# Shaping an antibody Fv against a lasso peptide biosynthesis B2 protein

The starting design was an antibody Fv that the prediction could not seat reliably anywhere on its target, a lasso peptide biosynthesis B2 protein from Actinomycetes.

Target: MSEPQVMSVDHAAYSVRERVAARCVVRVARILAKRPPRQLRTVVAMLGRGARPATYDEVSRARSAVVNANWLCAGPKGCLPRSIATVLLCRLRGTVPTWCVGVRALPPFGAHAWVAAEGRDVDEPFPPGYHHILISVGPATKERTMP

Starting Fv: VH: QVQLQQSDAELVKPGASVKISCKASGYTFNVMLIHWVKQKPEQGLEWIGYIADTLDETKYNEKFKGKATLTADKSSSTAYMQLNSLTSEDSAVYFCKMGPAGYWGQGTTLTVSS VL: DIVMTQSQKFMSTSLGNRVSVTCKASQNVGAAVAWFQQKPGQSPKTLIYSASSRVSGVPDRFTGSGSGTDFTLTINNVQSEDLAEYFCQQYLSSPSTFGGGTKLEIK

The predicted pose of the binder on its target:
Amino acid sequence: MSEPQVMSVDHAAYSVRERVAARCVVRVARILAKRPPRQLRTVVAMLGRGARPATYDEVSRARSAVVNANWLCAGPKGCLPRSIATVLLCRLRGTVPTWCVGVRALPPFGAHAWVAAEGRDVDEPFPPGYHHILISVGPATKERTMP
Amino acid sequence: QVQLQQSDAELVKPGASVKISCKASGYTFNVMLIHWVKQKPEQGLEWIGYIADTLDETKYNEKFKGKATLTADKSSSTAYMQLNSLTSEDSAVYFCKMGPAGYWGQGTTLTVSS
Amino acid sequence: DIVMTQSQKFMSTSLGNRVSVTCKASQNVGAAVAWFQQKPGQSPKTLIYSASSRVSGVPDRFTGSGSGTDFTLTINNVQSEDLAEYFCQQYLSSPSTFGGGTKLEIK
């Protein structure tokens, strides 16, 4: 008997250690999110040193843990701390995603921050070309294509 | 509704510098992203660069490094492009536009003549 | 640099016809392509962004299609006011680049 994946997040899929780590990185990310963009770019670049590129699934799991740890990171205004926390959590696991900041290609501009892996934006609802990427830090991919 | 108002046409001598302004209105957004584009008759459109002041990001087409300098004043919602060491090749219409695919200013005609 | 090529420099058509303006990118640009219309003596006007998304206020006879390297702007039921030059632009990679333009003439 299968159950809806959307309605019942399996809390057993996140250990106590994972939940605590996610809460910690969210707190750090909220502090970091107040810093100027140039400093954030530098921090994210430094975090990637010595880490292997994360896979899509690794980034998606980290991002989901961050969203589950803090409802503010789940909302539309939480994209910057969400993206930074996802980078931090991946780094604790020895990996690094690509960190992206951009704006909607057409006004009205909303600044948006997200993460990508393997040339794909991770768990973002927007169609390809919706955002103009202004900052991209992390592993380069062979091809930046959208399905 | 977003509007971009550019400064008036300029007639200048070779070797001079000019600063073209682009004021955004109808815009309540924290990120000011202004692209600059050059158009000469029969030569099409050339991208000069952009400035996203709130993100501390400025990018230039390599062809225009040293020729163009992009700045912005967030308090007045105005972007500026300075063109240096002007020659007849710099005579063109210059547009600002809001974002990569956004609204265009009315254009500023620059004529460099001795 | 990513080169955007519009192979047709001029196109001529009659009122009510369907025309397609093509644009080819030298590298994969995903869907980060915009189309502009420039009427004589005017500044450009954005018609399409994200390859196929129509800007509010643009007539629905203008449609964009394509992804990757091949892009098309289609004008259905051509009207006299569609006399203009049409440009594509990629905004995926710096420097952002424009096609050379396609001038549409109405017979």

All structures and effects on binding described here were computed, not measured. Heavy- and light-chain residues carry the prefixes H: and L:, target residues carry none, and numbering runs sequentially along each chain. Each mutant was built on the best design so far, the incumbent.

## 1. H:Phe29→Val and L:Tyr91→Gln

The first mutant replaced two aromatics, H:Phe29 in CDR-H1 with valine and L:Tyr91 in CDR-L3 with glutamine. Neither had assignable contacts. Introducing the pair decreased the predicted affinity. The Fv still had no definite position, so contacts could not explain the loss, and both mutations were dropped.

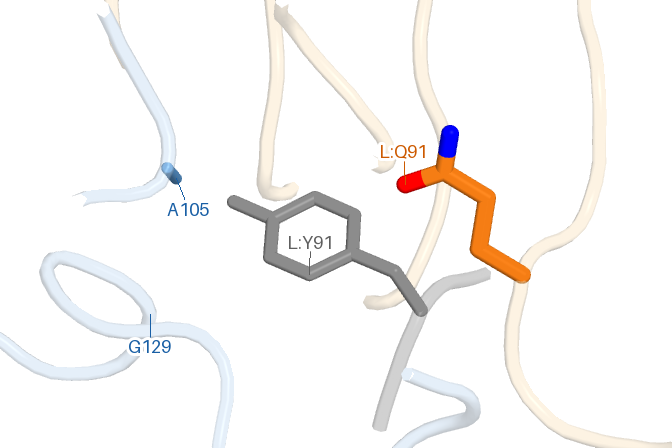
L:Tyr91→Gln with Ala105 and Gly129; in the close-ups, old side chains are gray, new ones orange and target residues blue. The close-ups each come from a single predicted structure, whose polar contacts are dashed; a bond that most other predictions lack is treated as absent in the text.

## 2. H:Leu55→Phe

H:Leu55 in CDR-H2, also without known partners, became a larger, aromatic phenylalanine. The binder bearing it was predicted to engage the target less tightly than the incumbent. Its placement remained uncertain, offering no structural explanation, and the starting design stayed.

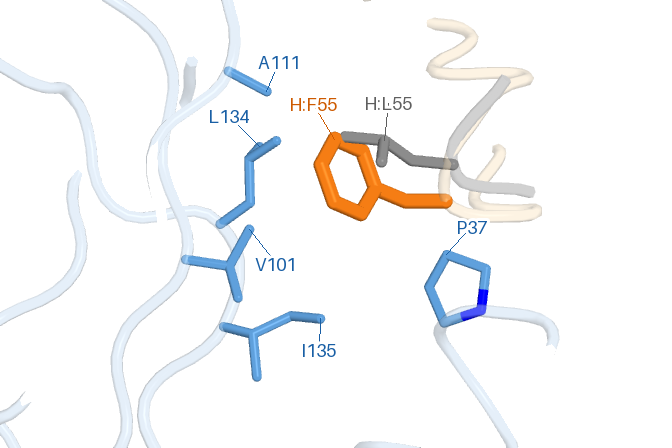
H:Leu55→Phe with Pro37, Val101, Ala111, Leu134 and Ile135.

## 3. H:Leu55→Phe and L:Ser96→Asn

H:Leu55→Phe was next combined with L:Ser96→Asn in CDR-L3, where the serine likewise had no defined contacts. The pair likely made the Fv a tighter binder, by prediction, and this became the incumbent.

A definite binding mode emerged. H:Phe55 lay against Val101, Val103, Ala111 and Leu134, a nonpolar patch of strand residues well suited to an aromatic ring, while L:Asn96 grazed His132. Since phenylalanine alone had lost ground, the asparagine evidently mattered, though whether it would have sufficed alone was untested.

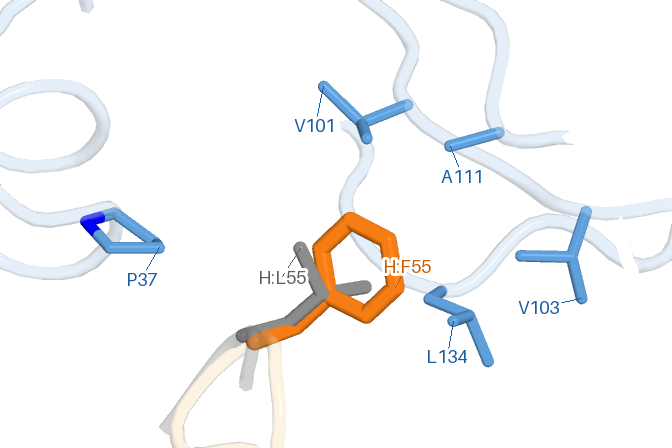
H:Leu55→Phe with Pro37, Val101, Val103, Ala111 and Leu134.

## 4. H:Leu33→Met and H:Pro100→Gly

H:Leu33 in CDR-H1, which rested on Phe109 and Leu134, became methionine. H:Pro100 in CDR-H3, against Ala105 and His132, became glycine. Carrying both, the binder formed a far weaker modelled interaction than the incumbent and was discarded.

The Fv could no longer be placed reliably. Glycine removes nonpolar surface and frees the backbone, and methionine is more flexible than leucine, so either could have loosened the interface.

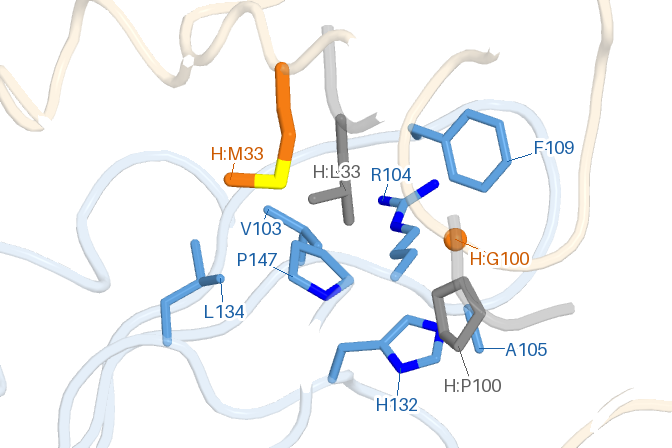
H:Leu33→Met and H:Pro100→Gly with Val103, Ala105, Phe109, His132 and Leu134.

## 5. H:Tyr27→Leu and L:Ser50→Ile

H:Tyr27 in CDR-H1, a partner of Phe109, became leucine. L:Ser50 in CDR-L2, which hydrogen-bonded to the Pro128 backbone and touched Gly129, became isoleucine. Judged against the incumbent, this mutant's predicted hold was looser, and it was set aside.

H:Leu27 kept no lasting contact. L:Ile50 met Gly129 and Tyr130 but had no hydroxyl for the hydrogen bond. H:Leu33 gained His132, while H:Ala101 lost Ala105 and L:Ala31 lost Pro128. Either mutation could have been responsible.

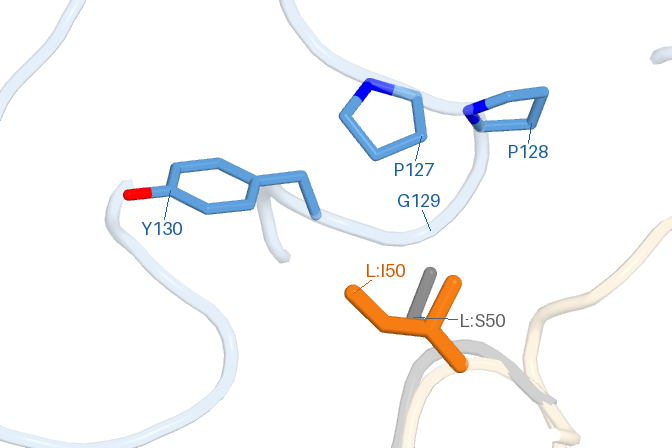
L:Ser50→Ile with Pro127, Pro128, Gly129 and Tyr130.

## 6. H:Phe55→Leu and H:Gly99→Lys

H:Phe55, on the nonpolar strand patch, reverted to leucine, and H:Gly99 in CDR-H3, which brushed Ala105 and Phe109, became lysine. In this binder, the two sharply reduced predicted binding, and neither was kept.

The defined binding mode vanished. Leucine may have covered the patch less well, or a long, charged lysine may not have fitted beside the nonpolar loop; this mutant could not separate the two.

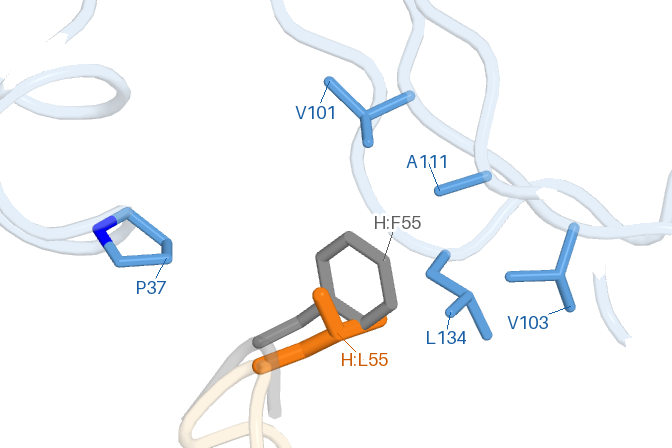
H:Phe55→Leu, overlaid on the incumbent's pose, with Pro37, Val101, Val103, Ala111 and Leu134.

## 7. H:Phe29→Ser

H:Phe29, with no persistent target contact, became a small, polar serine. Introducing it left the predicted affinity essentially unchanged, so the incumbent stood. H:Ser29 hydrogen-bonded to the Phe109 backbone, while L:Ser50 lost touch with Gly129. An exposed hydrogen bond may gain little, because water is an equally good partner.

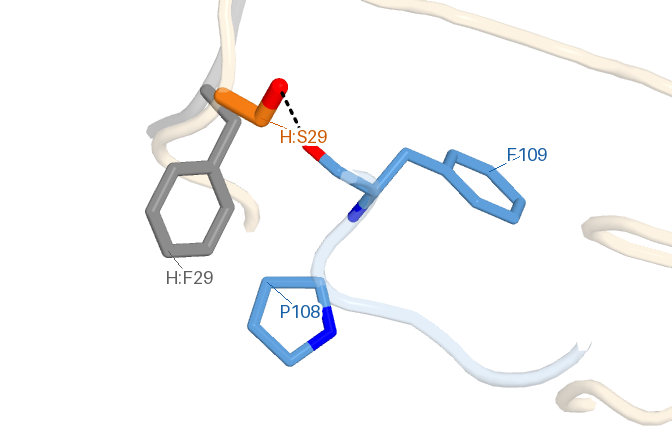
H:Phe29→Ser with Pro108 and Phe109.

## 8. H:Glu57→Asp and L:Tyr49→Phe

H:Glu57 in CDR-H2, which formed a salt bridge with helical Arg41 and leaned on Ile135, was shortened to aspartate. Framework residue L:Tyr49, against Leu106, became phenylalanine. The binder bearing both was predicted to engage the target less tightly and was dropped.

H:Asp57 lost the bridge and only skimmed Leu134. L:Phe49 touched Ala105, Leu106 and Tyr130, but H:Leu33, H:Ala101 and L:Ser50 each lost a contact. Aspartate's shorter reach was a plausible cause, though it was not isolated.

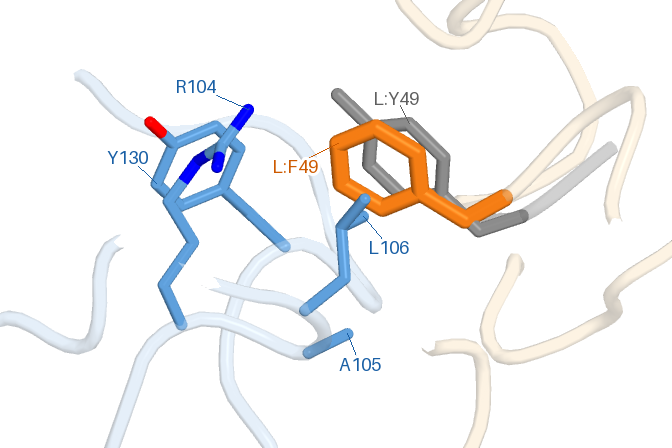
L:Tyr49→Phe with Arg104, Ala105, Leu106 and Tyr130.

## 9. H:Tyr50→Phe and L:Ser50→Asp

H:Tyr50 in CDR-H2, lying on Leu134, became phenylalanine, and L:Ser50, the partner of Pro128 and Gly129, became aspartate. By prediction, the pair likely made the binder neither tighter nor looser, and it was not adopted.

H:Phe50 kept Leu134, while L:Asp50 traded the serine's contacts for a salt bridge with Arg104. The Fv shifted, gaining contacts with Arg38, Pro107 and Arg144 and losing others with Leu106, Phe109 and Pro128. The exchanges apparently balanced.

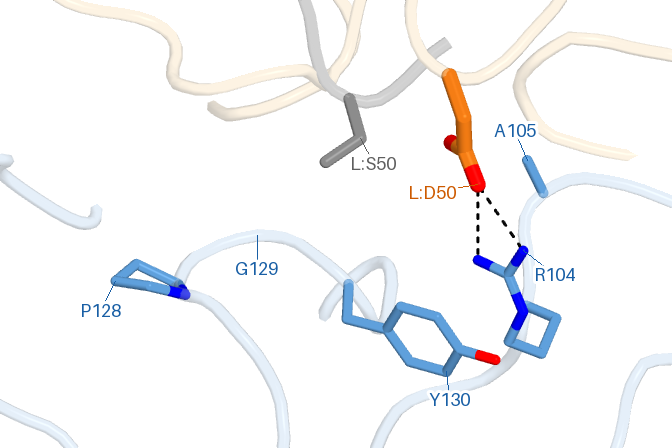
L:Ser50→Asp with Arg104, Ala105, Pro128, Gly129 and Tyr130.

## 10. H:Pro100→Ile

H:Pro100, against Ala105 and His132, became isoleucine. Carrying it, the binder formed a much stronger modelled interaction and took over as the incumbent.

H:Ile100 rested on His132, and L:Tyr91 now reached that histidine too, although H:Leu33 lost Leu134. These modest changes hardly accounted for so large a gain. A bigger, branched side chain may have filled the space beside His132 better, or removing the proline may have let CDR-H3 settle.

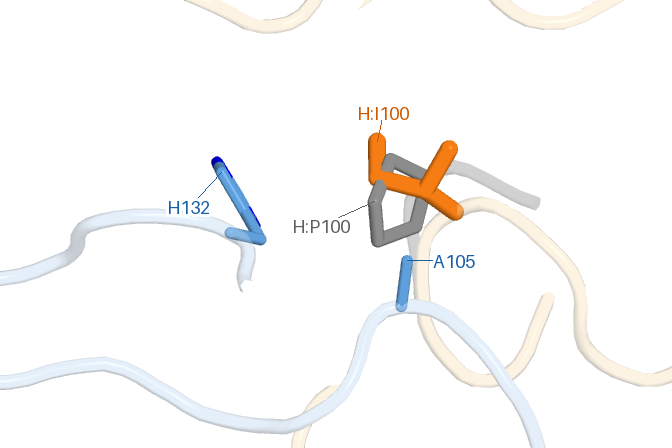
H:Pro100→Ile with Ala105 and His132.

## 11. L:Ala32→Ser

L:Ala32 in CDR-L1, in glancing contact with Gly129, became serine. Judged against the incumbent, the mutant's predicted hold was neither firmer nor looser, and the incumbent remained. Serine made the same faint contact, its hydroxyl apparently finding no partner on the target.

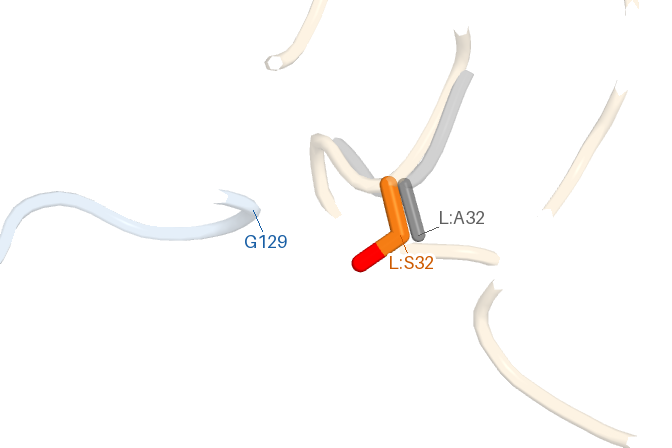
L:Ala32→Ser with Gly129.

## 12. H:Tyr103→Glu and L:Ala31→Ile

H:Tyr103 in CDR-H3, against Pro107, became glutamate, and L:Ala31 in CDR-L1, against Pro128, became isoleucine. In this binder, the combination reduced predicted binding and was rejected.

H:Glu103 let go of Pro107. L:Ile31 spread over Pro127, Pro128 and Gly129, and the heavy chain gained contacts with Ala105 and Phe109. However, L:Ser50 and L:Tyr91 lost their hydrogen bonds to the backbones of Pro128 and Gly129, respectively. Crowding at this loop, the loss of an aromatic ring against proline, or both may have outweighed the added packing.

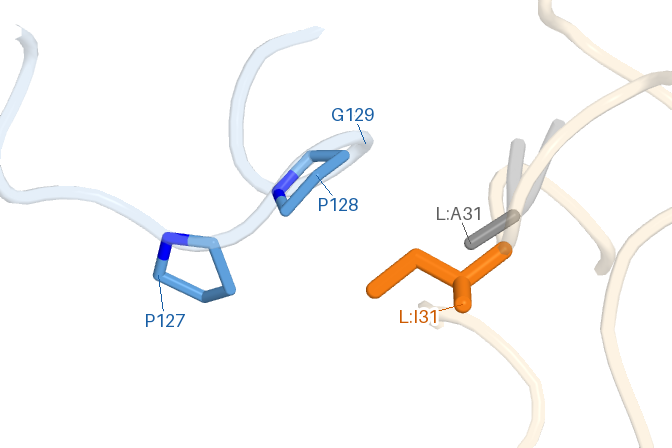
L:Ala31→Ile with Pro127, Pro128 and Gly129.

## 13. H:Tyr27→Leu and H:Val31→Trp

In CDR-H1, H:Tyr27, now only brushing Phe109, became leucine, and H:Val31, lightly touching Val103 and Ala111, became tryptophan. Introducing these decreased the predicted affinity, and neither was retained.

H:Leu27 again had no lasting partner. H:Trp31 met Phe109, as did H:Leu33, but made neither of the valine's contacts, perhaps being too bulky for that spot. H:Tyr27→Leu had now appeared in two weaker mutants, though never alone.

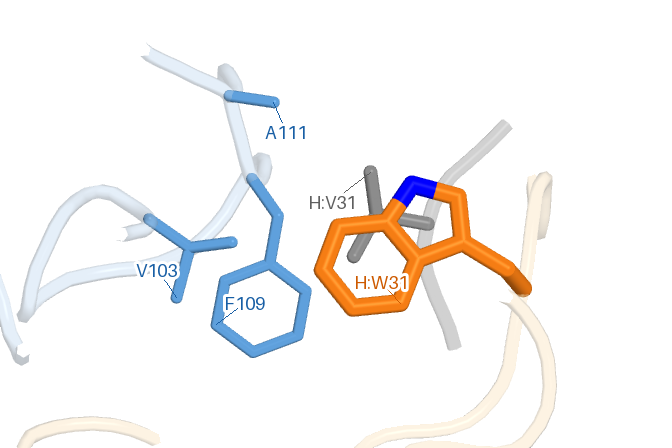
H:Val31→Trp with Val103, Phe109 and Ala111.

## 14. L:Gly30→Arg

L:Gly30 in CDR-L1, which had no regular target partner, became arginine. The binder bearing it was predicted to engage the target about as tightly as the incumbent, which stayed. L:Arg30 formed a salt bridge with Asp121, and H:Val31 and H:Leu33 picked up Phe109. A peripheral ion pair may only just repay the cost of desolvating and ordering an arginine.

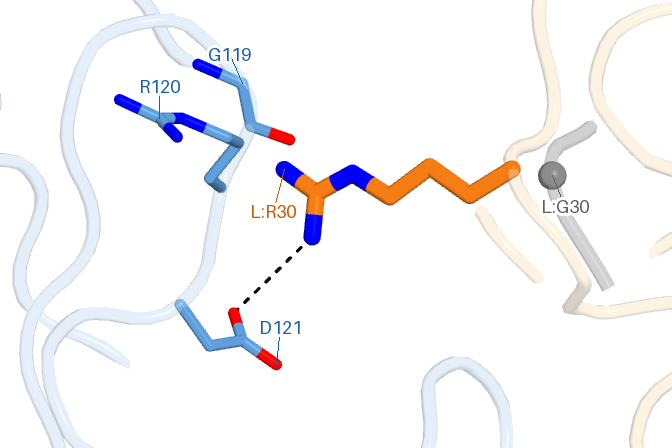
L:Gly30→Arg with Gly119, Arg120 and Asp121.

## 15. H:Thr54→Ser

H:Thr54 in CDR-H2, which skimmed Pro37, became serine. This likely left the modelled binder neither tighter nor looser, and it was not carried forward. Serine kept the light touch on Pro37, while H:Phe55 lost Ala111. The threonine's methyl group seemed to contribute little.

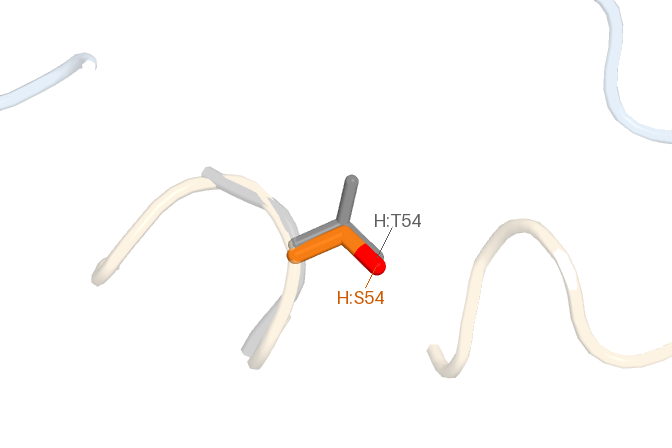
H:Thr54→Ser, with no target residue close enough to be drawn.

## 16. H:Leu33→Val and L:Ala32→Ser

H:Leu33, by now only grazing Val103 and His132, became valine, and L:Ala32, beside Gly129, again became serine. Carrying both, the binder formed a stronger predicted interaction and became the incumbent.

H:Val33 sat firmly against Val103, H:Ile100 gained Ala105, and L:Ser32 still only brushed Gly129. Because the serine alone had been neutral in the same background, the valine probably supplied the gain. Its compact, branched side chain may have let CDR-H1 and CDR-H3 fit more snugly against the target.

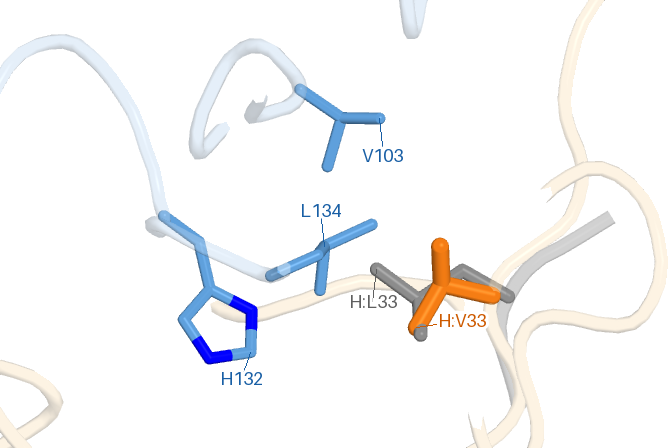
H:Leu33→Val with Val103, His132 and Leu134.

## 17. H:Thr58→Ile and L:Ala31→Gly

H:Thr58 in CDR-H2, without a steady partner, became isoleucine, and L:Ala31, against Pro128, became glycine. Judged against the incumbent, the predicted hold was neither firmer nor looser, and the pair was not kept.

H:Ile58 also stayed clear of the target, and L:Gly31 only grazed Pro128 and Gly129. New contacts of H:Phe29 with Pro108 and H:Val33 with Leu134 may have offset the missing methyl group.

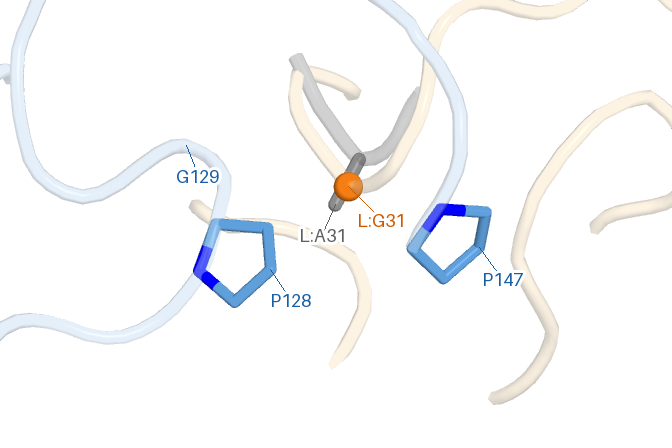
L:Ala31→Gly with Pro128, Gly129 and Pro147.

## What this target wants from a binder

The best design was mutant 16, which carried H:Leu33→Val, H:Leu55→Phe, H:Pro100→Ile, L:Ala32→Ser and L:Ser96→Asn. It had a well-defined modelled interface and was predicted to bind far better than the starting Fv.

Final Fv: VH: QVQLQQSDAELVKPGASVKISCKASGYTFNVMVIHWVKQKPEQGLEWIGYIADTFDETKYNEKFKGKATLTADKSSSTAYMQLNSLTSEDSAVYFCKMGIAGYWGQGTTLTVSS VL: DIVMTQSQKFMSTSLGNRVSVTCKASQNVGASVAWFQQKPGQSPKTLIYSASSRVSGVPDRFTGSGSGTDFTLTINNVQSEDLAEYFCQQYLSSPNTFGGGTKLEIK

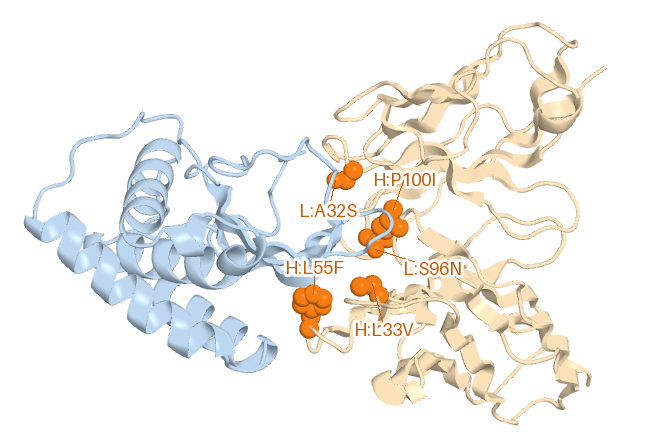
The whole final complex, with the target pale blue, the binder pale orange and side chains that differ from the start as orange spheres.

The predictions favored close nonpolar packing on the target's strands, with an aromatic H:Phe55 over Val101, Val103, Ala111 and Leu134, and a compact H:Val33 against Val103. His132 was a hub, surrounded by H:Tyr50, L:Tyr91 and the branched H:Ile100, and hydrogen-bonded to L:Asn96. The isoleucine gave the clearest gain from a single mutation.

The loop from Ala105 to Phe109 was covered by nonpolar and aromatic side chains: H:Met98 on Phe109, H:Tyr103 on Pro107, and L:Tyr49 on Ala105 and Leu106. H:Ala101 added a backbone-to-backbone hydrogen bond with Ala105. Around this core, the favored design had hydroxyls at L:Ser50 and L:Tyr91 for the Pro128 and Gly129 backbones, a small L:Ala31 beside them, and a glutamate at H:57 long enough to reach Arg41.

The predictions argued against glycine at H:100, lysine at H:99, aspartate at H:57, bulk at H:31 or L:31, and removing the aromatics at H:27, H:55 or H:103. Each of these was tested only alongside another mutation, so the warnings are tentative. New hydrogen bonds and salt bridges at the rim brought no predicted gain, which suggested that fit at the core counted for more than added contacts at the edge.